Q: The target is a translation elongation factor-like protein from a Candidatus Diapherotrites archaeon: MDTENVVVEVGEVYNIKGIGIVIGAKIINGVLKPSMKASINGKNAIVRIIEDRGLKLLQARTGENVAVNLYGIERQDIQKGSQIEFT

The starting binder is a nanobody, numbered sequentially along its chain: EVQLVESGGGLVQAGGSLRLFCAASGFTVSTADMAWLRQAPGKRREWVALIYSDGSTRYADSVKDRFTISRDNAKNTVSLQMNSLKPEDTAIYFCARYIGPFQYLWGQGTQVTVSS

Structure prediction before any mutation:
């Protein structure tokens, strides 16, 4: 299995008090895990927490829809409908 | 007005069973993602069991095979059957509705105490 590139499609984007930036994410390719990074607007977005409707996950696989808490970016850096590549 | 009211808690001997109930009003449980969480003294609140709107369920490893989450759509309730109880299951148990990423609507909780 080749999972070198992790691609997610961004759904709703939230800035939640006490938590920070959270996106709805559909995993398009690969397996998303905490600590993975993406370059967005010259910033390093870091995956902190992955959640499936209340369940904290160790990973999310292609085809899954999850909520992802991202560190290192601001609300305006990320748009609904965009695709993000994580490494 | 959305409300969640838990009941059925109490004192039980280790190895015993309890059934918790959550009465929901202001929304239909069959269309919601519902959960039971618990908080032991001095600990952070942790999830226990989830039932999604499609009827699928998930359990924390610590309660798997001992606890069963279910719902009664006619009564608009969610329940938690707890079997083979252990002293470490002692906690306040909360019924919750998932309302968005990292967000729950909580009930007031019901105390479960398991004596050795």
């Amino acid at each position: 299995m080749d999972t070198e590139n992790v691609v997610v499609e961004v759904g709703e984007v939230y800035n939640i008090k006490g938590i920070g930036i959270v996106i709805g994410a559909k995993i398009i390719n690969g397996v998303l895990k905490p600590s993975m990074k993406a370059s967005i607007n010259g910033k390093n977005a870091i995956v902190r927490i992955i959640e499936d409707r209340g369940l904290k996950l160790l990973q999310a696989r292609t085809g899954e829809n999850v909520a992802v808490n991202l560190y290192g970016i601001e609300r305006q850096d990320i748009q609904k409908g965009s695709q993000i590549e994580f490494t | 007005e959305v409300q969640l009211v838990e009941s059925g808690g109490g004192l039980v001997q280790a190895g015993g069973s309890l059934r918790l109930f959550c009465a929901a009003s202001g929304f239909t449980v069959s269309t919601a993602d519902m959960a039971w969480l618990r908080q032991a003294p001095g600990k952070r609140r942790e999830w226990v069991a989830l039932i999604y709107s499609d009827g699928s369920t998930r359990y924390a490893d610590s309660v798997k095979d001992r606890f069963t989450i279910s719902r009664d759509n006619a009564k608009n309730t969610v329940s938690l059957q707890m079997n083979s109880l252990k002293p470490e299951d002692t906690a306040i148990y909360f019924c919750a509705r998932y309302i968005g990423p990292f967000q729950y609507l909580w009930g007031q909780g019901t105390q479960v105490t398991v004596s050795s």

What is the site like?

A: On the target, strands contribute Y14, I16, I19, V22, I23, G24, I49, E51, A67 and N69, and a loop adds D52, R53, G54, L55 and K56. All structures and binding effects here are computed estimates that still need experimental confirmation. Each mutant is compared with the baseline, the best design up to that point.

Q: Take Y52V in the binder's CDR2. The starting design has no reliable placement on the target, so Y52 has no assignable contacts. What is the predicted effect on binding?

A: Neutral. Valine removes the ring and hydroxyl, but the placement stays uncertain, so this says little about the position. The baseline stands.

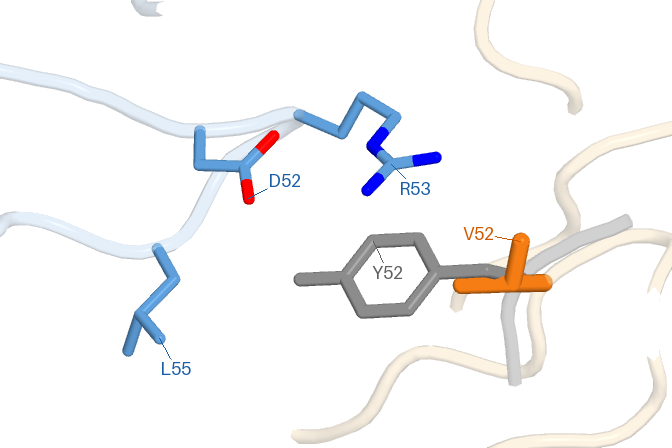
Y52V near target D52, R53 and L55, with the old side chain gray, the new one orange and target residues blue. Here and below, any dashes link polar atoms that lie close in one sampled model; only those that persist from model to model count as bonds in the text.

Q: Does the binder bind better with Y52D in CDR2 plus Y98H and F102K in CDR3, all without established contacts?

A: No, it is predicted to bind worse, and the mutations are dropped. Three aromatic side chains become more polar, which may remove useful burial, but with neither design placed reliably, no single change can be blamed.

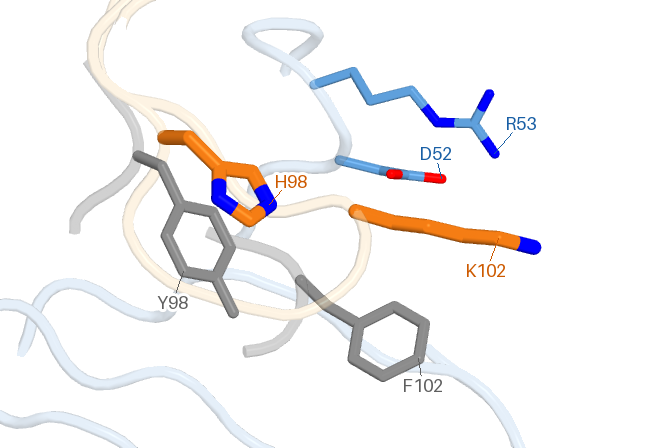
F102K and Y98H near target D52 and R53, with the old binder laid onto the new pose.

Q: What would you expect from D54S and R58K in CDR2 with I99V in CDR3, where contacts are also unknown?

A: Expect roughly unchanged binding. These fairly mild substitutions leave the docking unresolved, and none is kept.

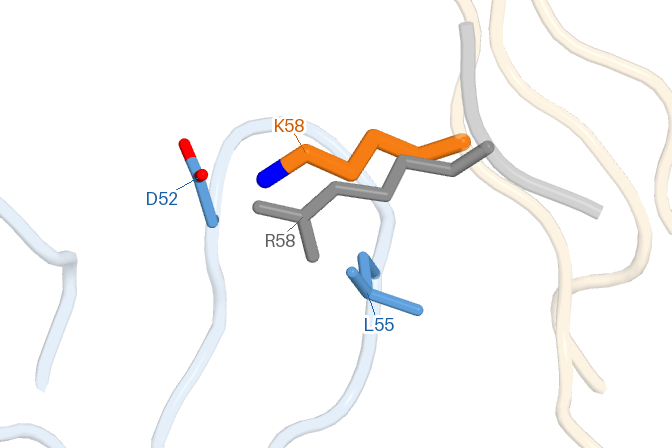
R58K beside target D52 and L55.

Q: P101 in CDR3 has no defined partner either. Does P101D bind more tightly or more loosely?

A: More loosely, by prediction, so proline stays. Aspartate adds a charge and frees the backbone, but with the placement still uncertain, no contact explains the loss.

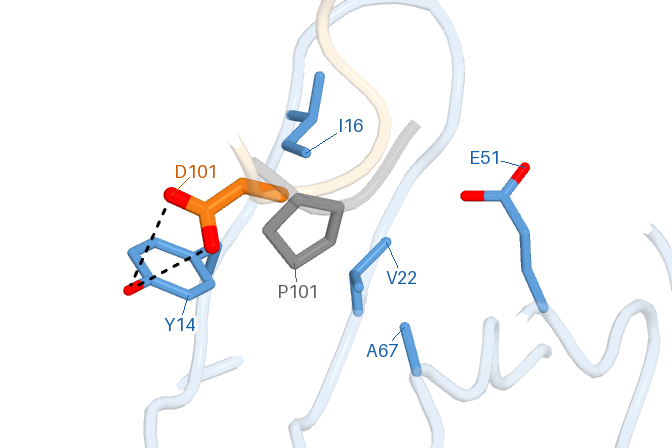
P101D with target Y14, I16, V22, E51 and A67.

Q: What is the computed effect of L50M, at a CDR2 position with no assignable contacts?

A: Positive, and this becomes the baseline. The binder now has a credible pose, with M50 grazing target R53 and G54. So light a touch hardly explains the gain; flexible methionine may help neighboring side chains settle.

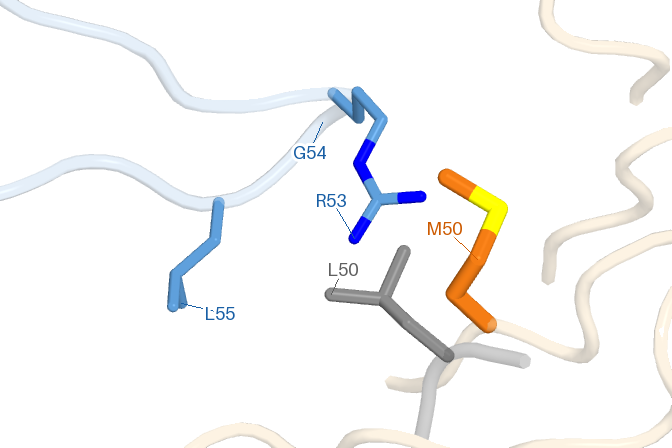
L50M alongside target R53, G54 and L55.

Q: In this baseline, Q103 of CDR3 rests against target I16. Does Q103L bind better?

A: No, the prediction is worse, and the pose becomes unreliable. Leucine looks a natural partner for isoleucine, but this position may need a polar tip facing water. Glutamine stays.

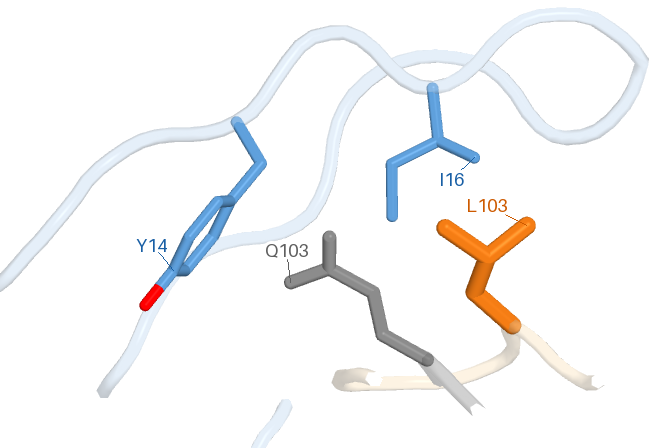
Q103L next to target Y14 and I16.

Q: Binder R58 forms a salt bridge and a backbone hydrogen bond with target D52, leans on L55 and sits near the like-charged R53. Binder P101 touches target Y14 and A67. Binder F102 lies against target I19, V22, I49, E51, A67 and N69, with a backbone hydrogen bond to E51. What would you expect from R58N, P101M and F102W together?

A: Expect weaker binding, with no dependable placement. Asparagine cannot make the salt bridge, methionine loosens the loop and tryptophan may be too bulky, but their effects cannot be separated. All are discarded.

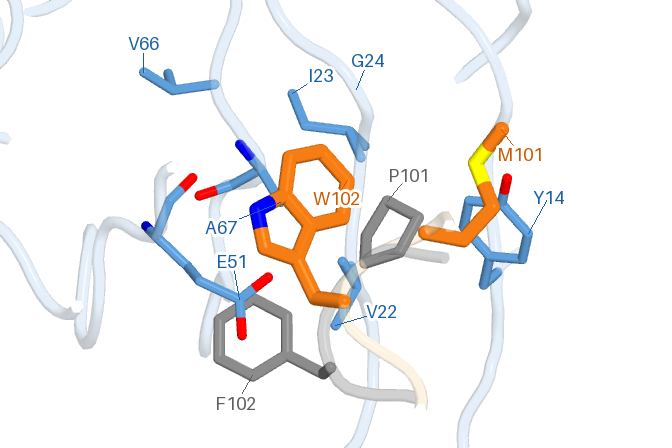
P101M and F102W laid onto the earlier pose, with target Y14, V22, I23, G24, E51, V66 and A67.

Q: Binder Y52 lies along target R53 and hydrogen-bonds to its backbone. Does Y52F bind more tightly or more loosely?

A: More loosely in the model, which no longer settles on a pose. Only the hydroxyl is removed, suggesting that its hydrogen bond helps hold CDR2 against the target loop. Tyrosine is retained.

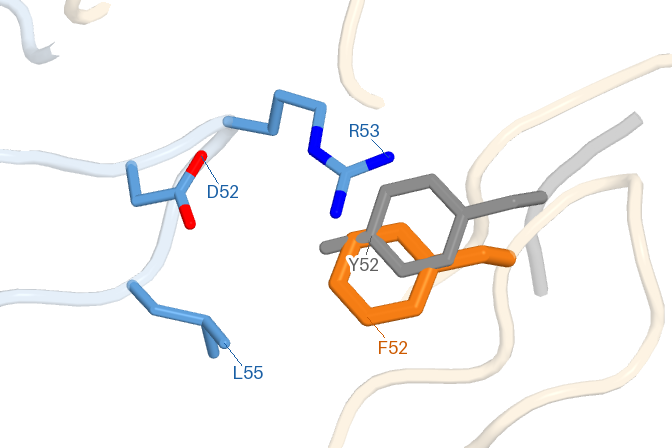
Y52F near target D52, R53 and L55.

Q: What is the predicted effect of P101A alone, replacing the proline that meets target Y14 and A67?

A: Negative, with the docking now doubtful. Alanine offers less surface and less backbone restraint than proline, and either could matter. The baseline holds.

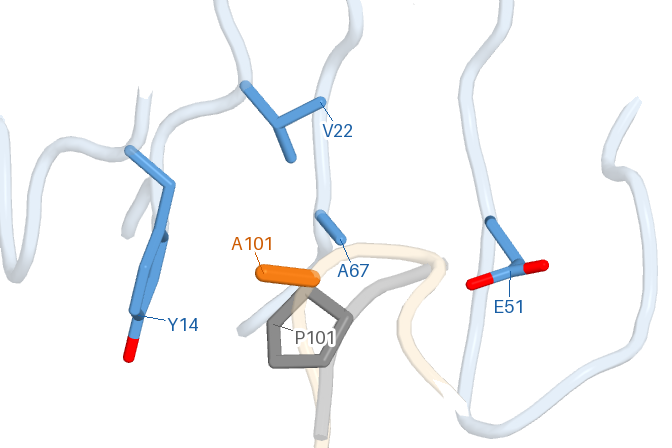
P101A with target Y14, V22, E51 and A67.

Q: G100 in CDR3 only brushes target E51. Does G100F bind better?

A: Yes, it is predicted to, and it becomes the baseline. F100 sits against target Y14 and A67, while binder P101 gives up A67 and gains I16. The new ring probably buries nonpolar surface that glycine cannot reach.

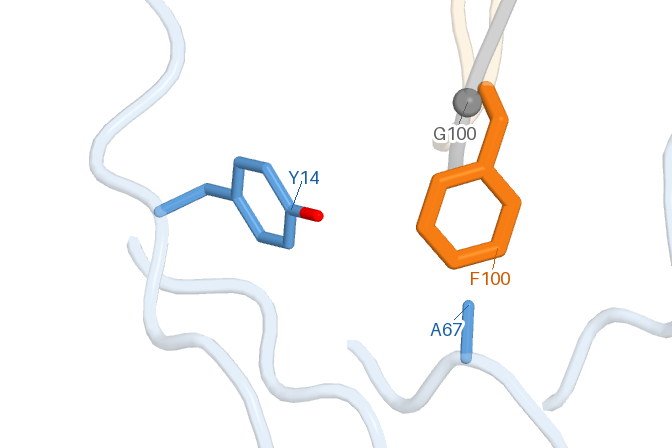
G100F beside target Y14 and A67.

Q: Binder Y98 hydrogen-bonds to target E51 and lies against E51, R53 and G54. What would you expect from Y98F?

A: Expect much weaker binding and no trustworthy pose, so tyrosine stays. Phenylalanine keeps the ring, which points to the hydroxyl as the key. A partly buried glutamate is costly without a hydrogen-bond donor.

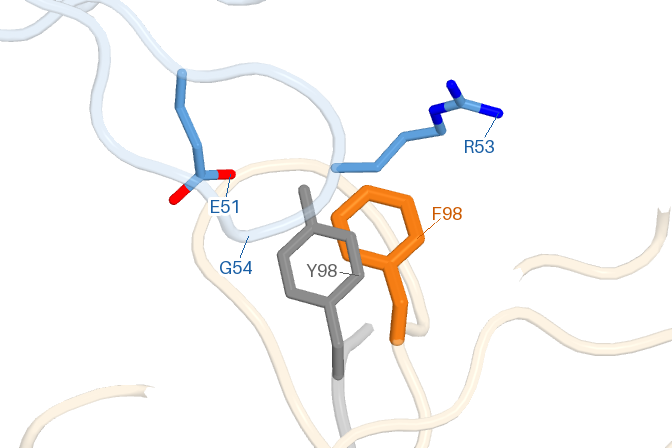
Y98F with target E51, R53 and G54.

Q: Y52G removes the binder side chain that covers target R53 and bonds to its backbone. Tighter or looser?

A: Looser, as computed, and it is not kept. A pose survives, but G52 scarcely reaches R53. Binder Y104 gains contact with target G54, while binder Q103 loses I16. As with phenylalanine, the missing hydrogen bond is a plausible cause, here joined by the loss of the ring.

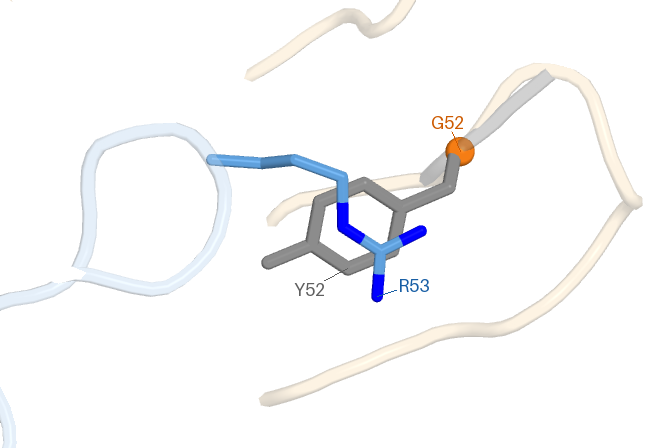
Y52G near target R53, with the old binder laid onto the new pose.

Q: Binder P101 now contacts target Y14, I16 and V22. What is the modelled effect of P101I?

A: Strongly negative, and the placement becomes uncertain. Nonpolar character alone is evidently not enough; isoleucine branches close to the backbone and may distort this turn. It is set aside.

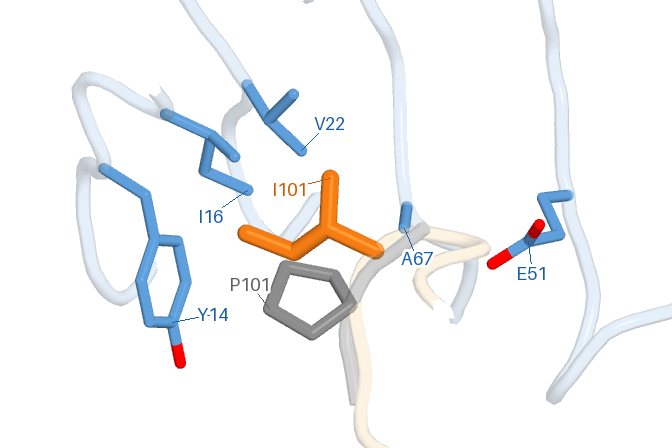
P101I laid onto the earlier pose, with target Y14, I16, V22, E51 and A67.

Q: Does P101F, replacing that same proline against target Y14, I16 and V22, bind better?

A: Yes, the prediction is better, making it the baseline. The pose shifts, and F101 nestles among target I16, I19, V22, I49, E51, A67 and N69, largely where binder F102 used to sit. F102 leaves V22 and gains target G54, L55 and K56. Binder R58 loses its salt bridge to target D52, but also its uncomfortable closeness to R53. A flat ring seems to fill this mostly nonpolar patch in a way the smaller or aliphatic replacements do not.

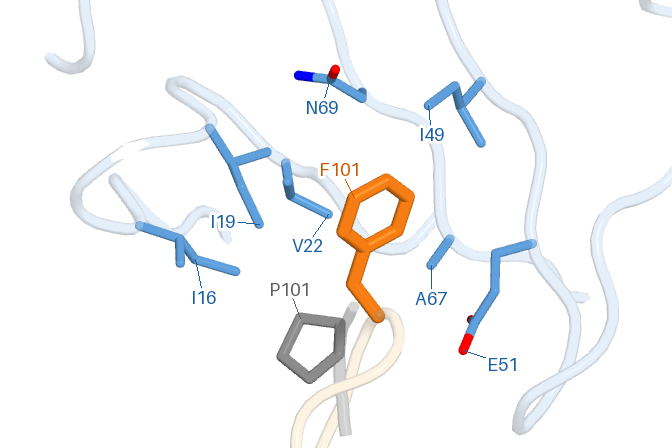
P101F among target I16, I19, V22, I49, E51, A67 and N69.

Q: Binder R58 now just leans on target L55. What would you expect from R58K?

A: Expect about the same binding. Lysine keeps the L55 contact, presumably because either residue's long carbon chain will serve. The baseline keeps arginine.

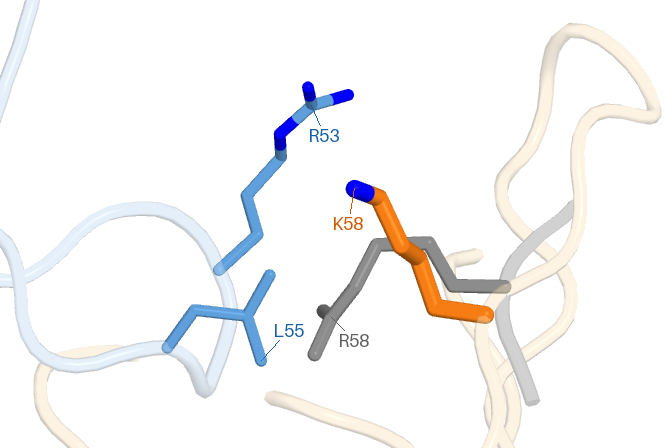
R58K beside target R53 and L55.

Q: Binder Y52 still holds target R53. Binder F102 covers target I49, E51, G54, L55 and K56, with a backbone hydrogen bond to E51, and binder Y104 skims target G54. Is the combination of Y52F, F102A and Y104H tighter or looser?

A: Far looser by prediction, without a reliable pose, so none carries forward. Y52F is already unfavorable alone in an earlier baseline, and alanine strips away a broadly engaged ring. Each mutation's share is unknown.

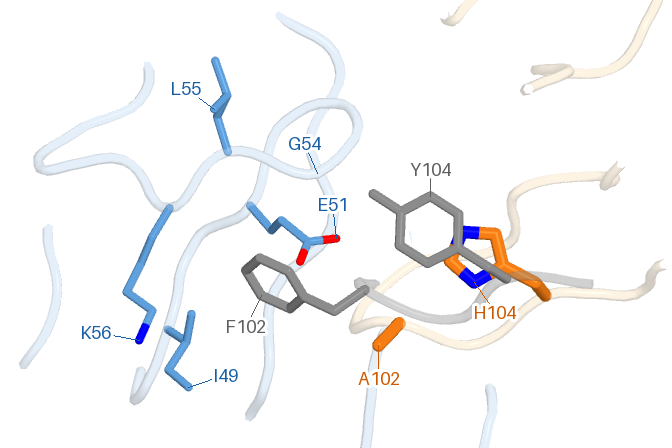
F102A and Y104H with target I49, E51, G54, L55 and K56.

Q: Binder F101 fills the patch of target I16, I19, V22, I49, E51, A67 and N69. What is the predicted effect of F101R?

A: Strongly negative, and the model cannot place the binder with confidence. Arginine could in principle pair with E51, but burying a charge among isoleucines and valine probably costs more than it returns. Phenylalanine stays.

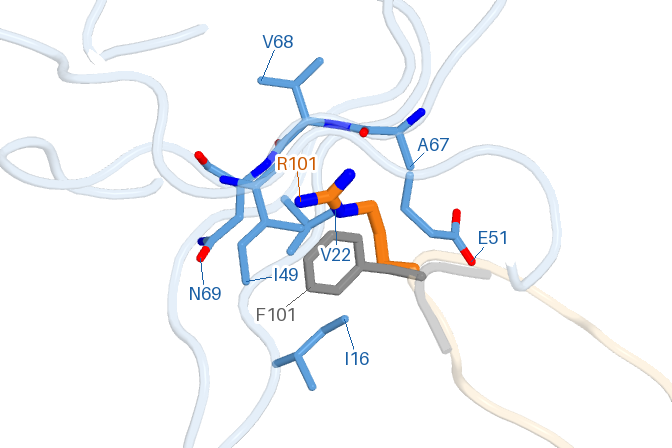
F101R laid onto the earlier pose, with target I16, V22, I49, E51, A67, V68 and N69.

Q: T31 in CDR1 makes no steady contact, binder M50 grazes target R53 and G54, and binder R58 touches target L55. Does the binder do better with T31D, M50L and R58K?

A: Yes, predicted binding improves, and all three enter the baseline. The restored L50 rests on target L55, as does K58, while D31 has no steady partner. Leucine may suit the shifted pose better than the original one. R58K alone is neutral, but the gain cannot be assigned to any one mutation.

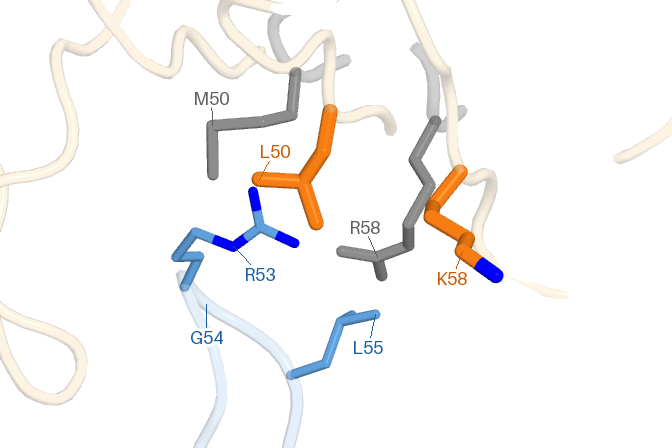
M50L and R58K alongside target R53, G54 and L55.

Q: Binder Y98 still bonds to target E51 and lies against E51, R53 and G54. What would you expect from Y98E?

A: Expect much weaker binding, with the pose no longer dependable. Glutamate removes the ring and would bring a negative charge near E51. Like Y98F, it suggests that E51 needs a donor here. The mutation is dropped.

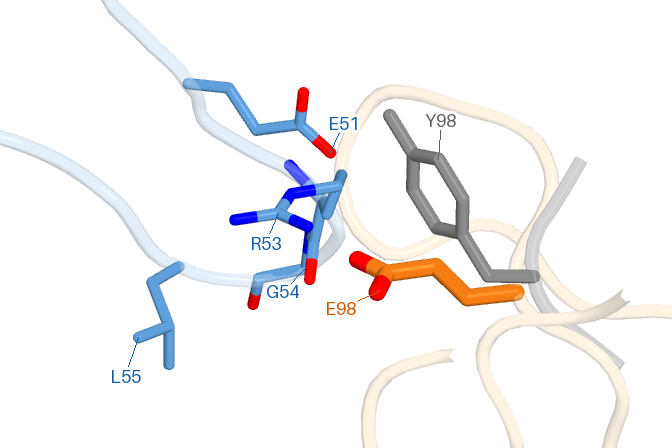
Y98E laid onto the earlier pose, with target E51, R53, G54 and L55.

Q: Which design is best overall?

A: The one carrying T31D, R58K, G100F and P101F, with position 50 back to leucine. It is predicted to bind far better than the start, through a confidently modelled interface: EVQLVESGGGLVQAGGSLRLFCAASGFTVSDADMAWLRQAPGKRREWVALIYSDGSTKYADSVKDRFTISRDNAKNTVSLQMNSLKPEDTAIYFCARYIFFFQYLWGQGTQVTVSS

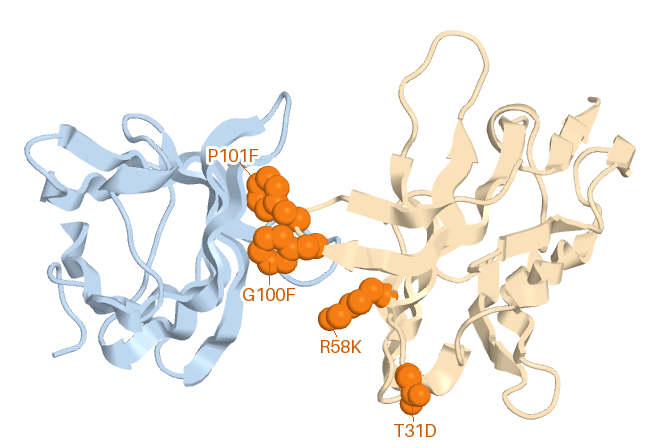
The final complex, with the target pale blue, the binder pale orange and side chains that differ from the start as orange spheres.

Q: What does this target want from a binder?

A: The predictions favor a run of aromatic rings in CDR3. F100 covers target Y14, V22 and A67, F101 fills the patch around I16, I19, V22 and I49, and F102 spans from I49 to the G54–K56 stretch. Binder F101 and F102 also make backbone hydrogen bonds to target E51, and binder Q103 fares better than leucine against target I16.

They also favor two binder tyrosines with their hydroxyls intact: Y98 for target E51, and Y52 for the backbone of target R53, a residue that binder D33 also touches. Around target L55, the binder's framework W47, L50 and the long chain of K58 supply nonpolar contact, and a salt bridge to target D52 appears dispensable.

The predictions argue against removing either hydroxyl, putting an acid at binder position 98, or giving binder position 101 a charged, small or beta-branched side chain. Added hydrophobicity seems to help only where its shape fits and the hydrogen bonds survive.